User: My target is a VRR-NUC domain containing protein from Caudoviricetes, possibly just one domain of it.

Target sequence: MKESHFQSQVIMLAKLHGWLVMHTRAVEIRPGVWKTPLTGHPGFPDLVLCHQRGRGLIFAELKSDMGRLSDSQELWLQAINENGAEHCVWRPKDIDAISTRLARRPDHD

Starting minibinder, 90 residues: MSRKEYLRRQLERLMEAFRERAERISDLEEFKEEVLEFNYNIIGQGFGEEPEIENGLKRAAKRKVDEARSIDELLEAAEEVFRLMKRNVR

Co-folded model of the target and the binder:
């Protein structure tokens, strides 16, 4: 519940500030059994945000304030960063910094 | 940060973003879709455990969006939901 509210708020902020949003999520296929309907390496970031006006491309992992990255999530984080792309781990406590990053004004190019 | 403070900060940031969006958008139908999606999500977060209240608020919000004929009227539709939710999380 708390993580899903945080996720919804981040997505709404991104859309309002001109970001295209790709959202990956696990689905419960049986009670207690969760699966992301994708193939390939596990641990891909929760969100890909791509700004329509060239303000960035962000791969974002959303976590609760206490949540930890899995080994597979860390693998993706490191690989994305090695290729020079912006990868963020965002938590509810970061909401002000998230809002600031997403709100970047066009006249500051 | 307490749960109430966190929710209040989220709401304030979303309100700020929405007001800024209204200053720059001119496509009425695009803004209608944005306002409705926003209002539904916020109402669901606040009243999701009370389905009759949630559904009634969503219907009223949809009627207000459908009746709006300008960006300013759509912004007012969003502002009404913001004010409702601010009282709910204070």
């Amino acid at each position: 519940m708390k993580e899903s509210h945080f996720q919804s708020q981040v997505i709404m902020l991104a859309k309002l500030h001109g970001w295209l949003v790709m959202h990956t999520r696990a689905v419960e296929i049986r009670p207690g059994v969760w699966k992301t309907p994708l193939t390939g390496h596990p641990g891909f970031p929760d969100l890909v945000l791509c700004h329509q006006r060239g303000r960035g491309l962000i791969f974002a992992e959303l976590k609760s304030d206490m949540g930890r990255l899995s080994d597979s999530q860390e693998l993706w984080l490191q690989a994305i960063n090695e290729n020079g792309a912006e990868h963020c781990v965002w938590r509810p406590k970061d909401i002000d910094a998230i809002s600031t990053r997403l709100a970047r004004r066009p006249d500051h190019d | 940060m307490s749960r109430k403070e966190y929710l209040r900060r989220q709401l304030e940031r979303l309100m700020e973003a929405f007001r800024e969006r209204a200053e720059r958008i001119s496509d009425l139908e695009e803004f209608k879709e944005e306002v409705l999606e926003f209002n539904y999500n916020i109402i669901g977060q606040g009243f999701g455990e009370e389905p009759e209240i949630e559904n009634g608020l969503k219907r009223a919000a949809k009627r207000k969006v459908d009746e709006a004929r300008s960006i300013d009227e759509l912004l007012e539709a969003a502002e009404e939901v913001f004010r409702l939710m601010k009282r709910n999380v204070r």

Which site are we looking at?

Model: The site spans the target's helical residues from H5 to H17 and from I95 to S99, plus loop residues including M1, R55, P92 and R105. Every structure and binding effect here is computed, not measured.

User: If we swap in F18->V, does the binder hold onto the target any differently?

Model: Not really; predicted binding is about the same. This shrinks a hydrophobic side chain in binder helix 1, but neither design has a reliable pose to interpret. The start remains the running best.

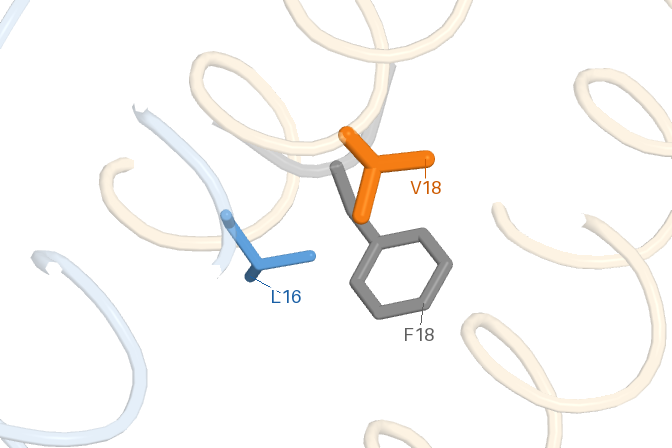
F18->V near target L16, with the old side chain gray, the new one orange and the target blue. Only one of the repeated predictions is pictured each time, with dashes for its possible hydrogen bonds; the description keeps to bonds found in a majority of the models.

User: Is L14->K with R21->M and N41->L deleterious to binding?

Model: Yes, it is predicted to be deleterious. Helix 1 gains a charge at one position and loses one at another, while helix 2 gains a hydrophobic side chain. With neither design placed reliably, contacts cannot explain the loss.

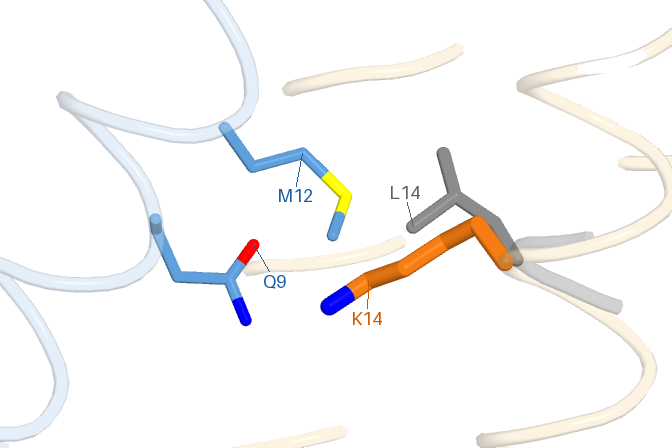
L14->K near target Q9 and M12, with the old binder laid onto the new pose.

User: Claim: the E20->K candidate binds better than the running best. Agree or disagree?

Model: Disagree; it is predicted to bind worse. Reversing this helix 1 charge may be unfavorable, though both poses are too uncertain to identify a partner.

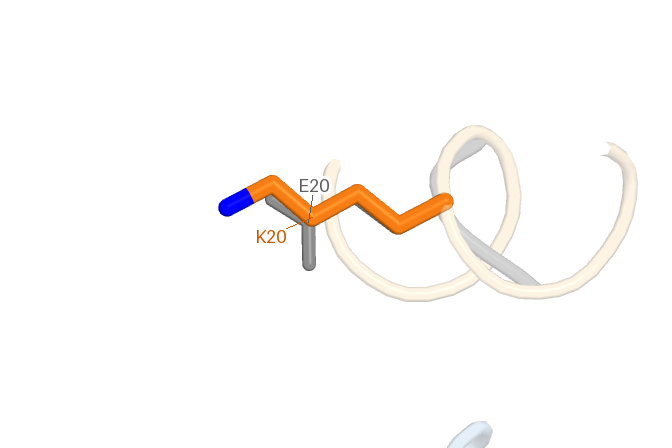
E20->K, with the old binder laid onto the new pose and no target residue close enough to draw.

User: Report the expected binding outcome of R3->E, R13->N and A17->L together.

Model: Likely impaired. All three lie in helix 1, and without a trustworthy pose none can be singled out. We keep the start.

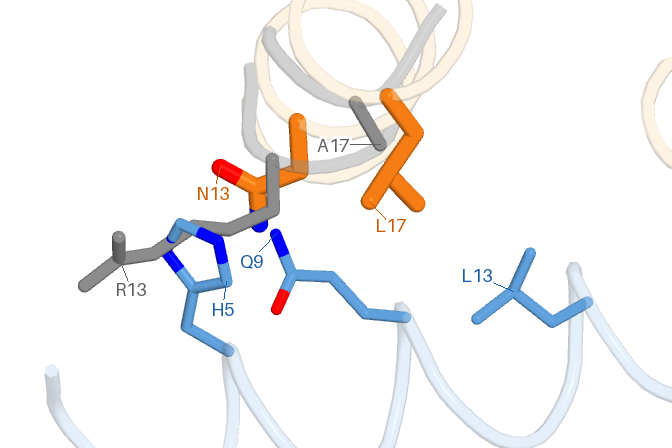
A17->L and R13->N near target H5, Q9 and L13, with the old binder laid onto the new pose.

User: What is the net effect on binding of F38->V?

Model: A large predicted gain. The binder now takes a definite pose, with V38 in helix 2 resting against target M12. Phenylalanine may be too bulky to let the surfaces meet, while valine offers a compact hydrophobic contact. This candidate becomes the running best.

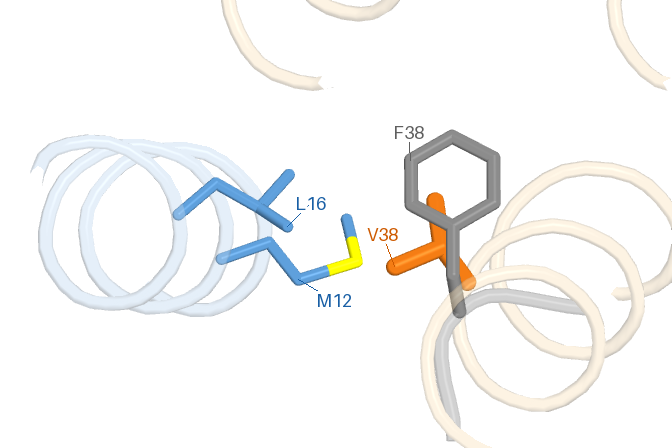
F38->V with target M12 and L16.

User: My colleague thinks combining F18->W, E20->Q and R21->V weakens binding. Is that true?

Model: Yes, predicted binding is far worse. In the running best, binder F18 and R21 lie against target L16. Binder E20 touches target H17 and R104, hydrogen-bonds to that histidine and forms a salt bridge with target R55. The candidate has no dependable pose; losing the acid or disturbing the packing could each contribute.

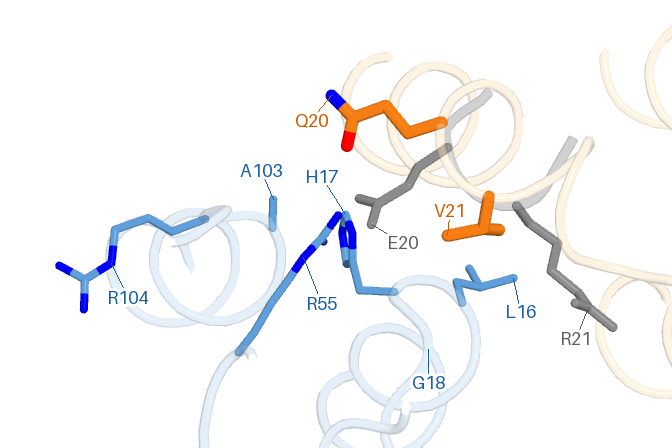
E20->Q and R21->V with target L16, H17, R55 and R104.

User: If we swap in R13->S, E16->Y and A17->F, does the binder hold on any differently?

Model: Yes, it is predicted to hold far less well. Beforehand, in helix 1, R13 meets target I95 and S99 and pairs with target D96, E16 grazes target A103, and A17 sits against target L16 and H17. Afterwards the pose is uncertain. Crowding by phenylalanine or the missing salt bridge might be responsible.

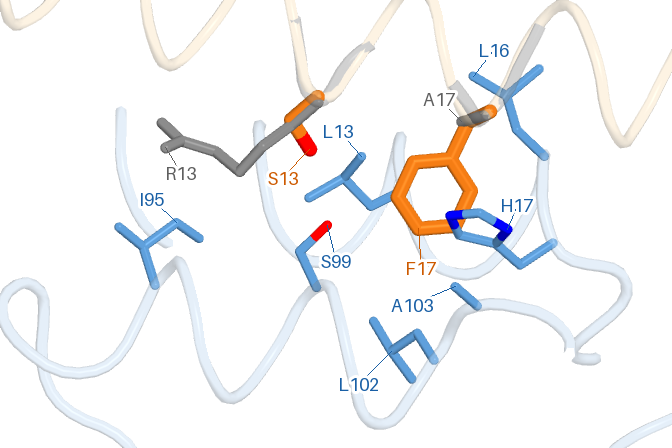
A17->F and R13->S near target L16, H17, I95 and S99, with the candidate laid onto the earlier pose.

User: Is E12->R with R13->N and E20->D deleterious?

Model: No, it is predicted to be advantageous. In helix 1, E12 has no lasting contact, whereas R12 forms a salt bridge with target D96. Binder N13 trades arginine's salt bridge to that aspartate for a hydrogen bond and touches target L13 and S99. Binder D20 keeps the links to target H17 and R55 and adds a salt bridge with target R105.

Better charge pairing plausibly outweighs a new, potentially repulsive approach of binder R24 to target R55, though no single replacement can take the credit. All three carry forward.

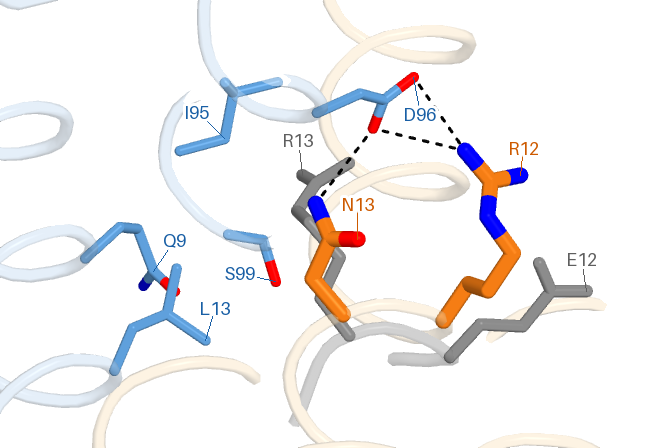
R13->N and E12->R with target L13, I95, D96 and S99.

User: Claim: A17->V improves on the running best. Agree or disagree?

Model: Disagree; modelled binding is far worse. Binder A17 tucks against target L16 and H17, and with valine there is no longer a reliable pose. Helix 1 probably approaches too closely here to fit a branched side chain.

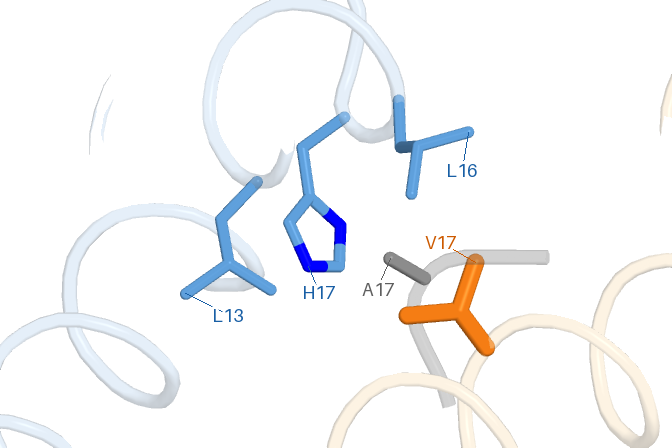
A17->V with target L13, L16 and H17.

User: Report the expected binding outcome of N41->F.

Model: Likely comparable to the running best. In helix 2, N41 touches target M12, and phenylalanine also reaches target H5 and S8. Binder Y6 gains a hydrogen bond to the target's P92 backbone, but binder Q45 loses its bond to target S8, and binder N13 leaves target L13. These changes may cancel, and N41 stays.

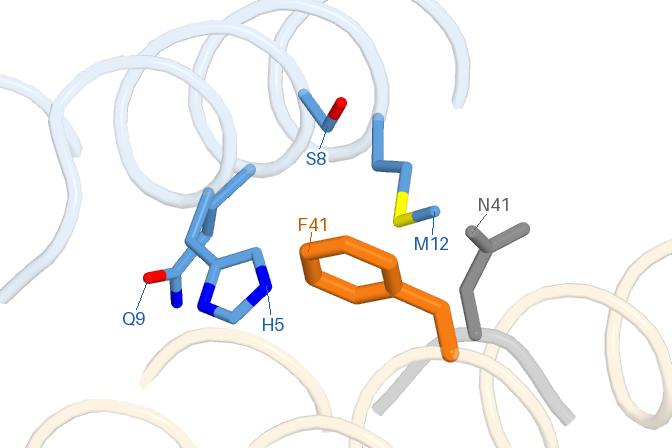
N41->F with target H5, S8, Q9 and M12.

User: What is the net effect of R9->N, N13->H and V38->Q?

Model: A net loss in predicted binding. In helix 1, R9 lies against target I95 and forms a salt bridge with target D96, while N9 offers only a hydrogen bond to that aspartate. Binder H13 adds a hydrogen bond to target S99, and binder Q38 still meets target M12, but is more polar.

Binder L14 shifts from target L13 to M12, while binder N41 and Q45 lose their links to target M12 and S8, respectively. Poorer packing around the methionine is one possible cause.

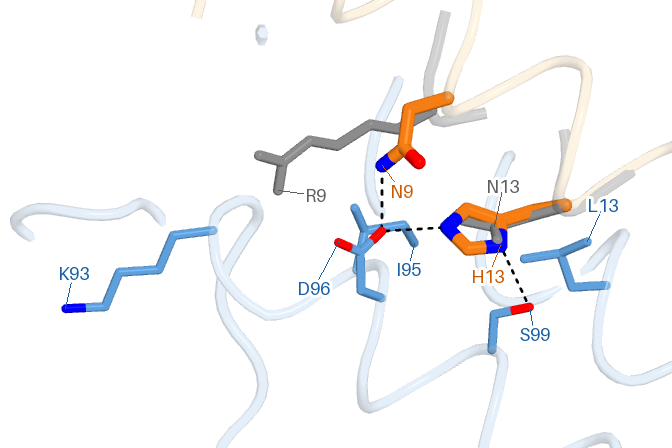
N13->H and R9->N with target L13, I95, D96 and S99.

User: Does Y6->F bind more poorly, as my colleague thinks?

Model: No, predicted binding is comparable. The helix 1 ring keeps target M1 and I95 but loses target P92, suggesting the hydroxyl adds little. Y6 stays.

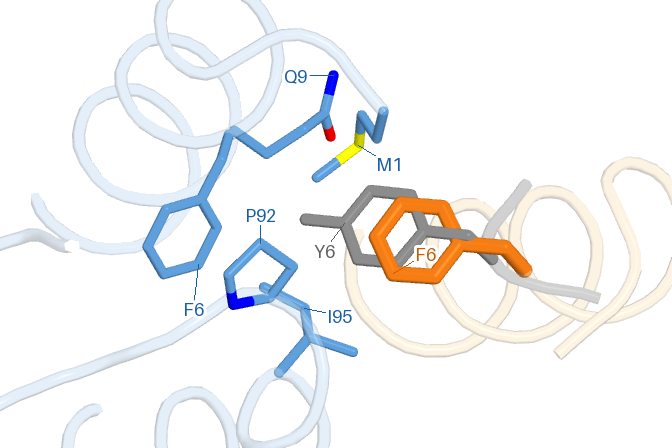
Y6->F with target M1, P92 and I95.

User: If we swap in D20->W, does the hold change?

Model: Yes, it is predicted to weaken greatly. Tryptophan lies against target L16, H17 and G18, but gives up the hydrogen bond to target H17 and the salt bridges with target R55 and R105. Binder R24 also loses its hydrogen bond to the target's L16 backbone. Bulk apparently cannot replace an acid beside these arginines.

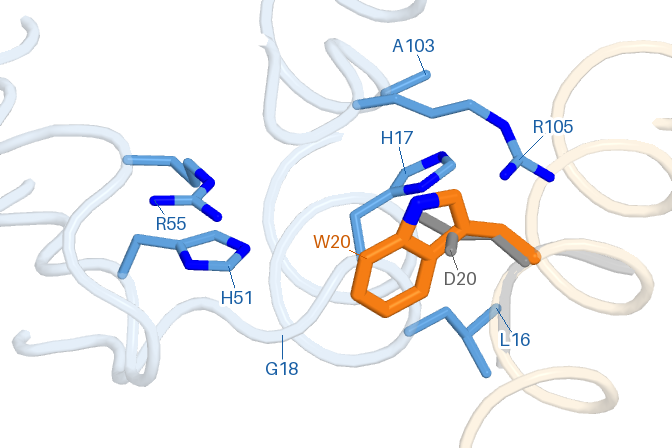
D20->W with target L16, H17, G18, R55 and R105.

User: Is Y6->M deleterious?

Model: No, it is computed to be neutral. Tyrosine touches target M1, P92 and I95, while methionine only brushes target M1, so this packing seems dispensable. The running best is unchanged.

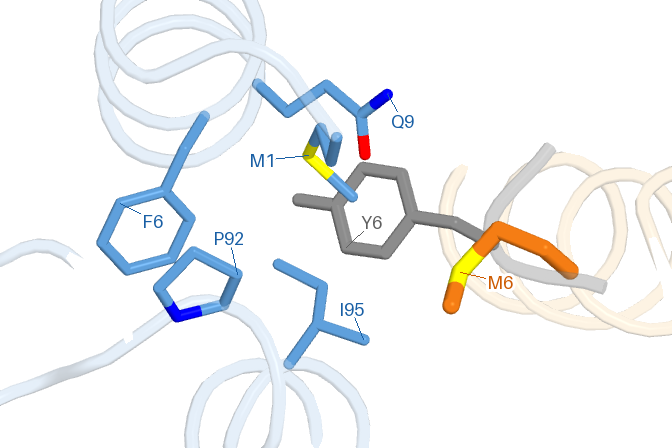
Y6->M with target M1, P92 and I95.

User: Claim: R9->Y, A17->R and D20->S make a better binder. Agree or disagree?

Model: Disagree; expected binding is far worse. The replacements remove the charges that pair with target D96, R55 and R105, and put a long side chain where alanine meets target L16 and H17. No clear pose emerges. This fits the single replacements at binder positions 17 and 20, without isolating a cause.

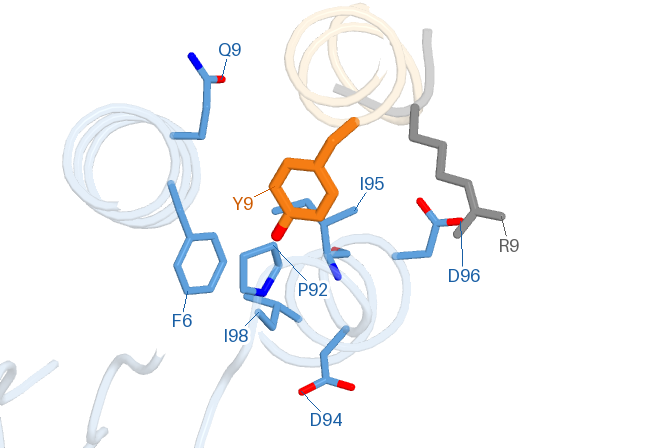
R9->Y near target P92, I95 and D96, with the candidate laid onto the earlier pose.

User: Report the expected binding outcome of Q10->L.

Model: Likely improved. In helix 1, leucine gives up glutamine's hydrogen bond to target Q9, but still rests against it and also reaches target I95. Binder I42 gains contact with target M12, while binder N13 loses target L13. The added hydrophobic packing seems worth more than the hydrogen bond, and L10 joins the running best.

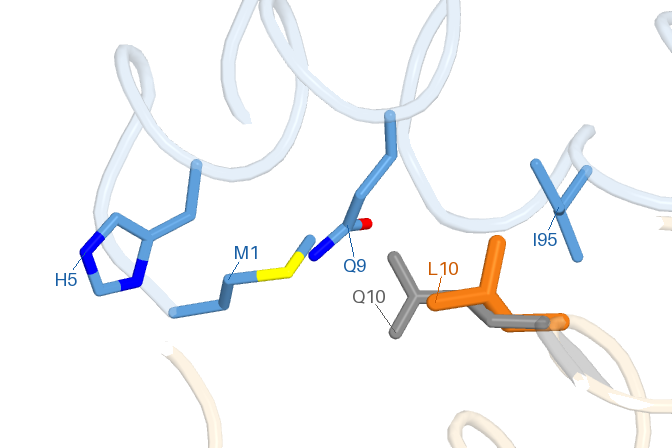
Q10->L with target Q9 and I95.

User: What is the net effect of R9->V?

Model: No net effect is predicted. Valine still touches target I95 and D96 without the salt bridge, perhaps tolerated because binder R12 also pairs with that aspartate. R9 stays.

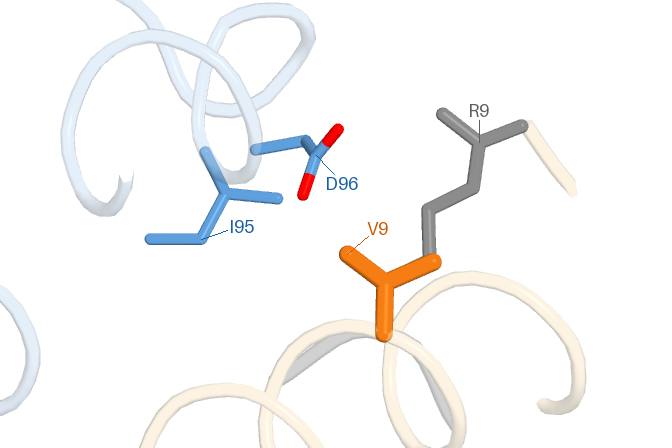
R9->V with target I95 and D96.

User: My colleague expects L14->W to bind more poorly. Do you agree?

Model: Yes, it is predicted to bind worse. Leucine in helix 1 meets target L13, while tryptophan spreads over target Q9, M12, L13 and L16. Binder E16, E37 and N41 gain contacts with target A103, M12 and Q9, respectively. However, binder M1 leaves target K93, and binder Y6 loses target M1 and its hydrogen bond to target Q9. The large ring may lever the beginning of helix 1 away.

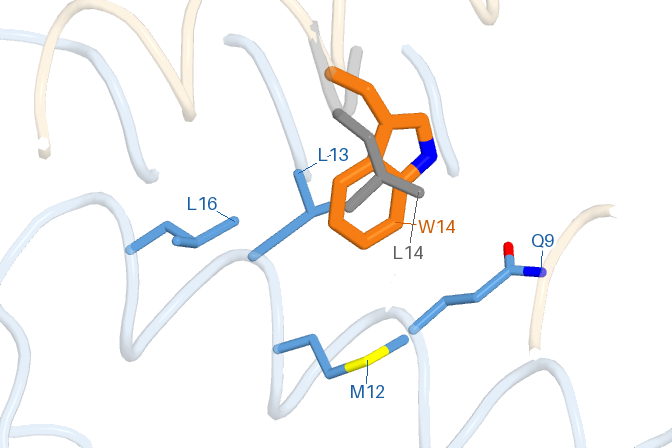
L14->W with target Q9, M12, L13 and L16.

User: If we swap in R9->A, does the binder hold on any differently?

Model: Not really; modelled binding is about the same. Alanine scarcely reaches target I95 and D96, the salt bridge disappears, and binder L10 loses target I95. Arginine appears inessential here, though it remains in the running best.

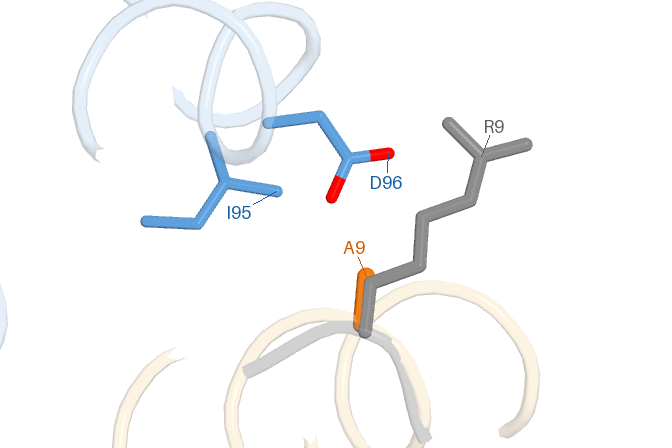
R9->A with target I95 and D96.

User: Which design is best overall?

Model: The one carrying Q10->L, E12->R, R13->N, E20->D and F38->V. It is predicted to bind far better than the start, with a confidently modelled interface.

Its sequence: MSRKEYLRRLLRNLMEAFRDRAERISDLEEFKEEVLEVNYNIIGQGFGEEPEIENGLKRAAKRKVDEARSIDELLEAAEEVFRLMKRNVR

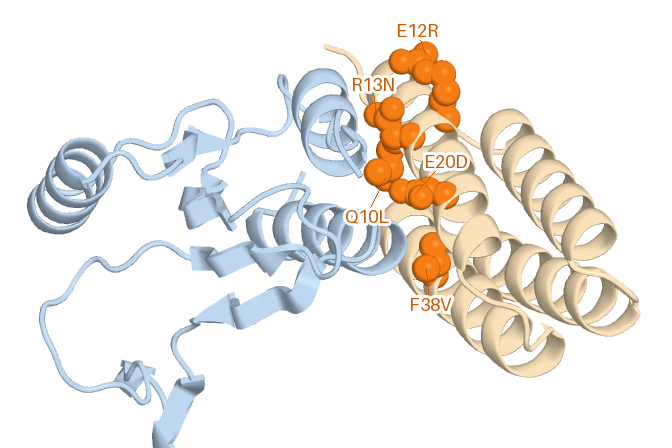
The final complex, with the target pale blue, the binder pale orange and side chains that differ from the start as orange spheres.

User: What does this target want from a binder?

Model: The predictions favor compact hydrophobic side chains against the target's first helix. Binder V38, supported by N41 and I42, meets target M12. Binder L10 spans target Q9 and I95, binder L14 meets target L13, and binder A17, F18 and R21 gather around target L16, with alanine apparently needed for its small size.

They also favor an acid at binder position 20, facing target H17, R55 and R105. A positive R12 and polar N13 on the binder suit target D96, although their predicted benefit appears only together with D20. Binder positions 6, 9 and 41 tolerate the single replacements tried.

The predictions argue against enlarging binder A17, removing the acid at position 20, or placing tryptophan at 14 or phenylalanine at 38. Fit and charge pairing appear to matter more here than how much of the target a side chain touches.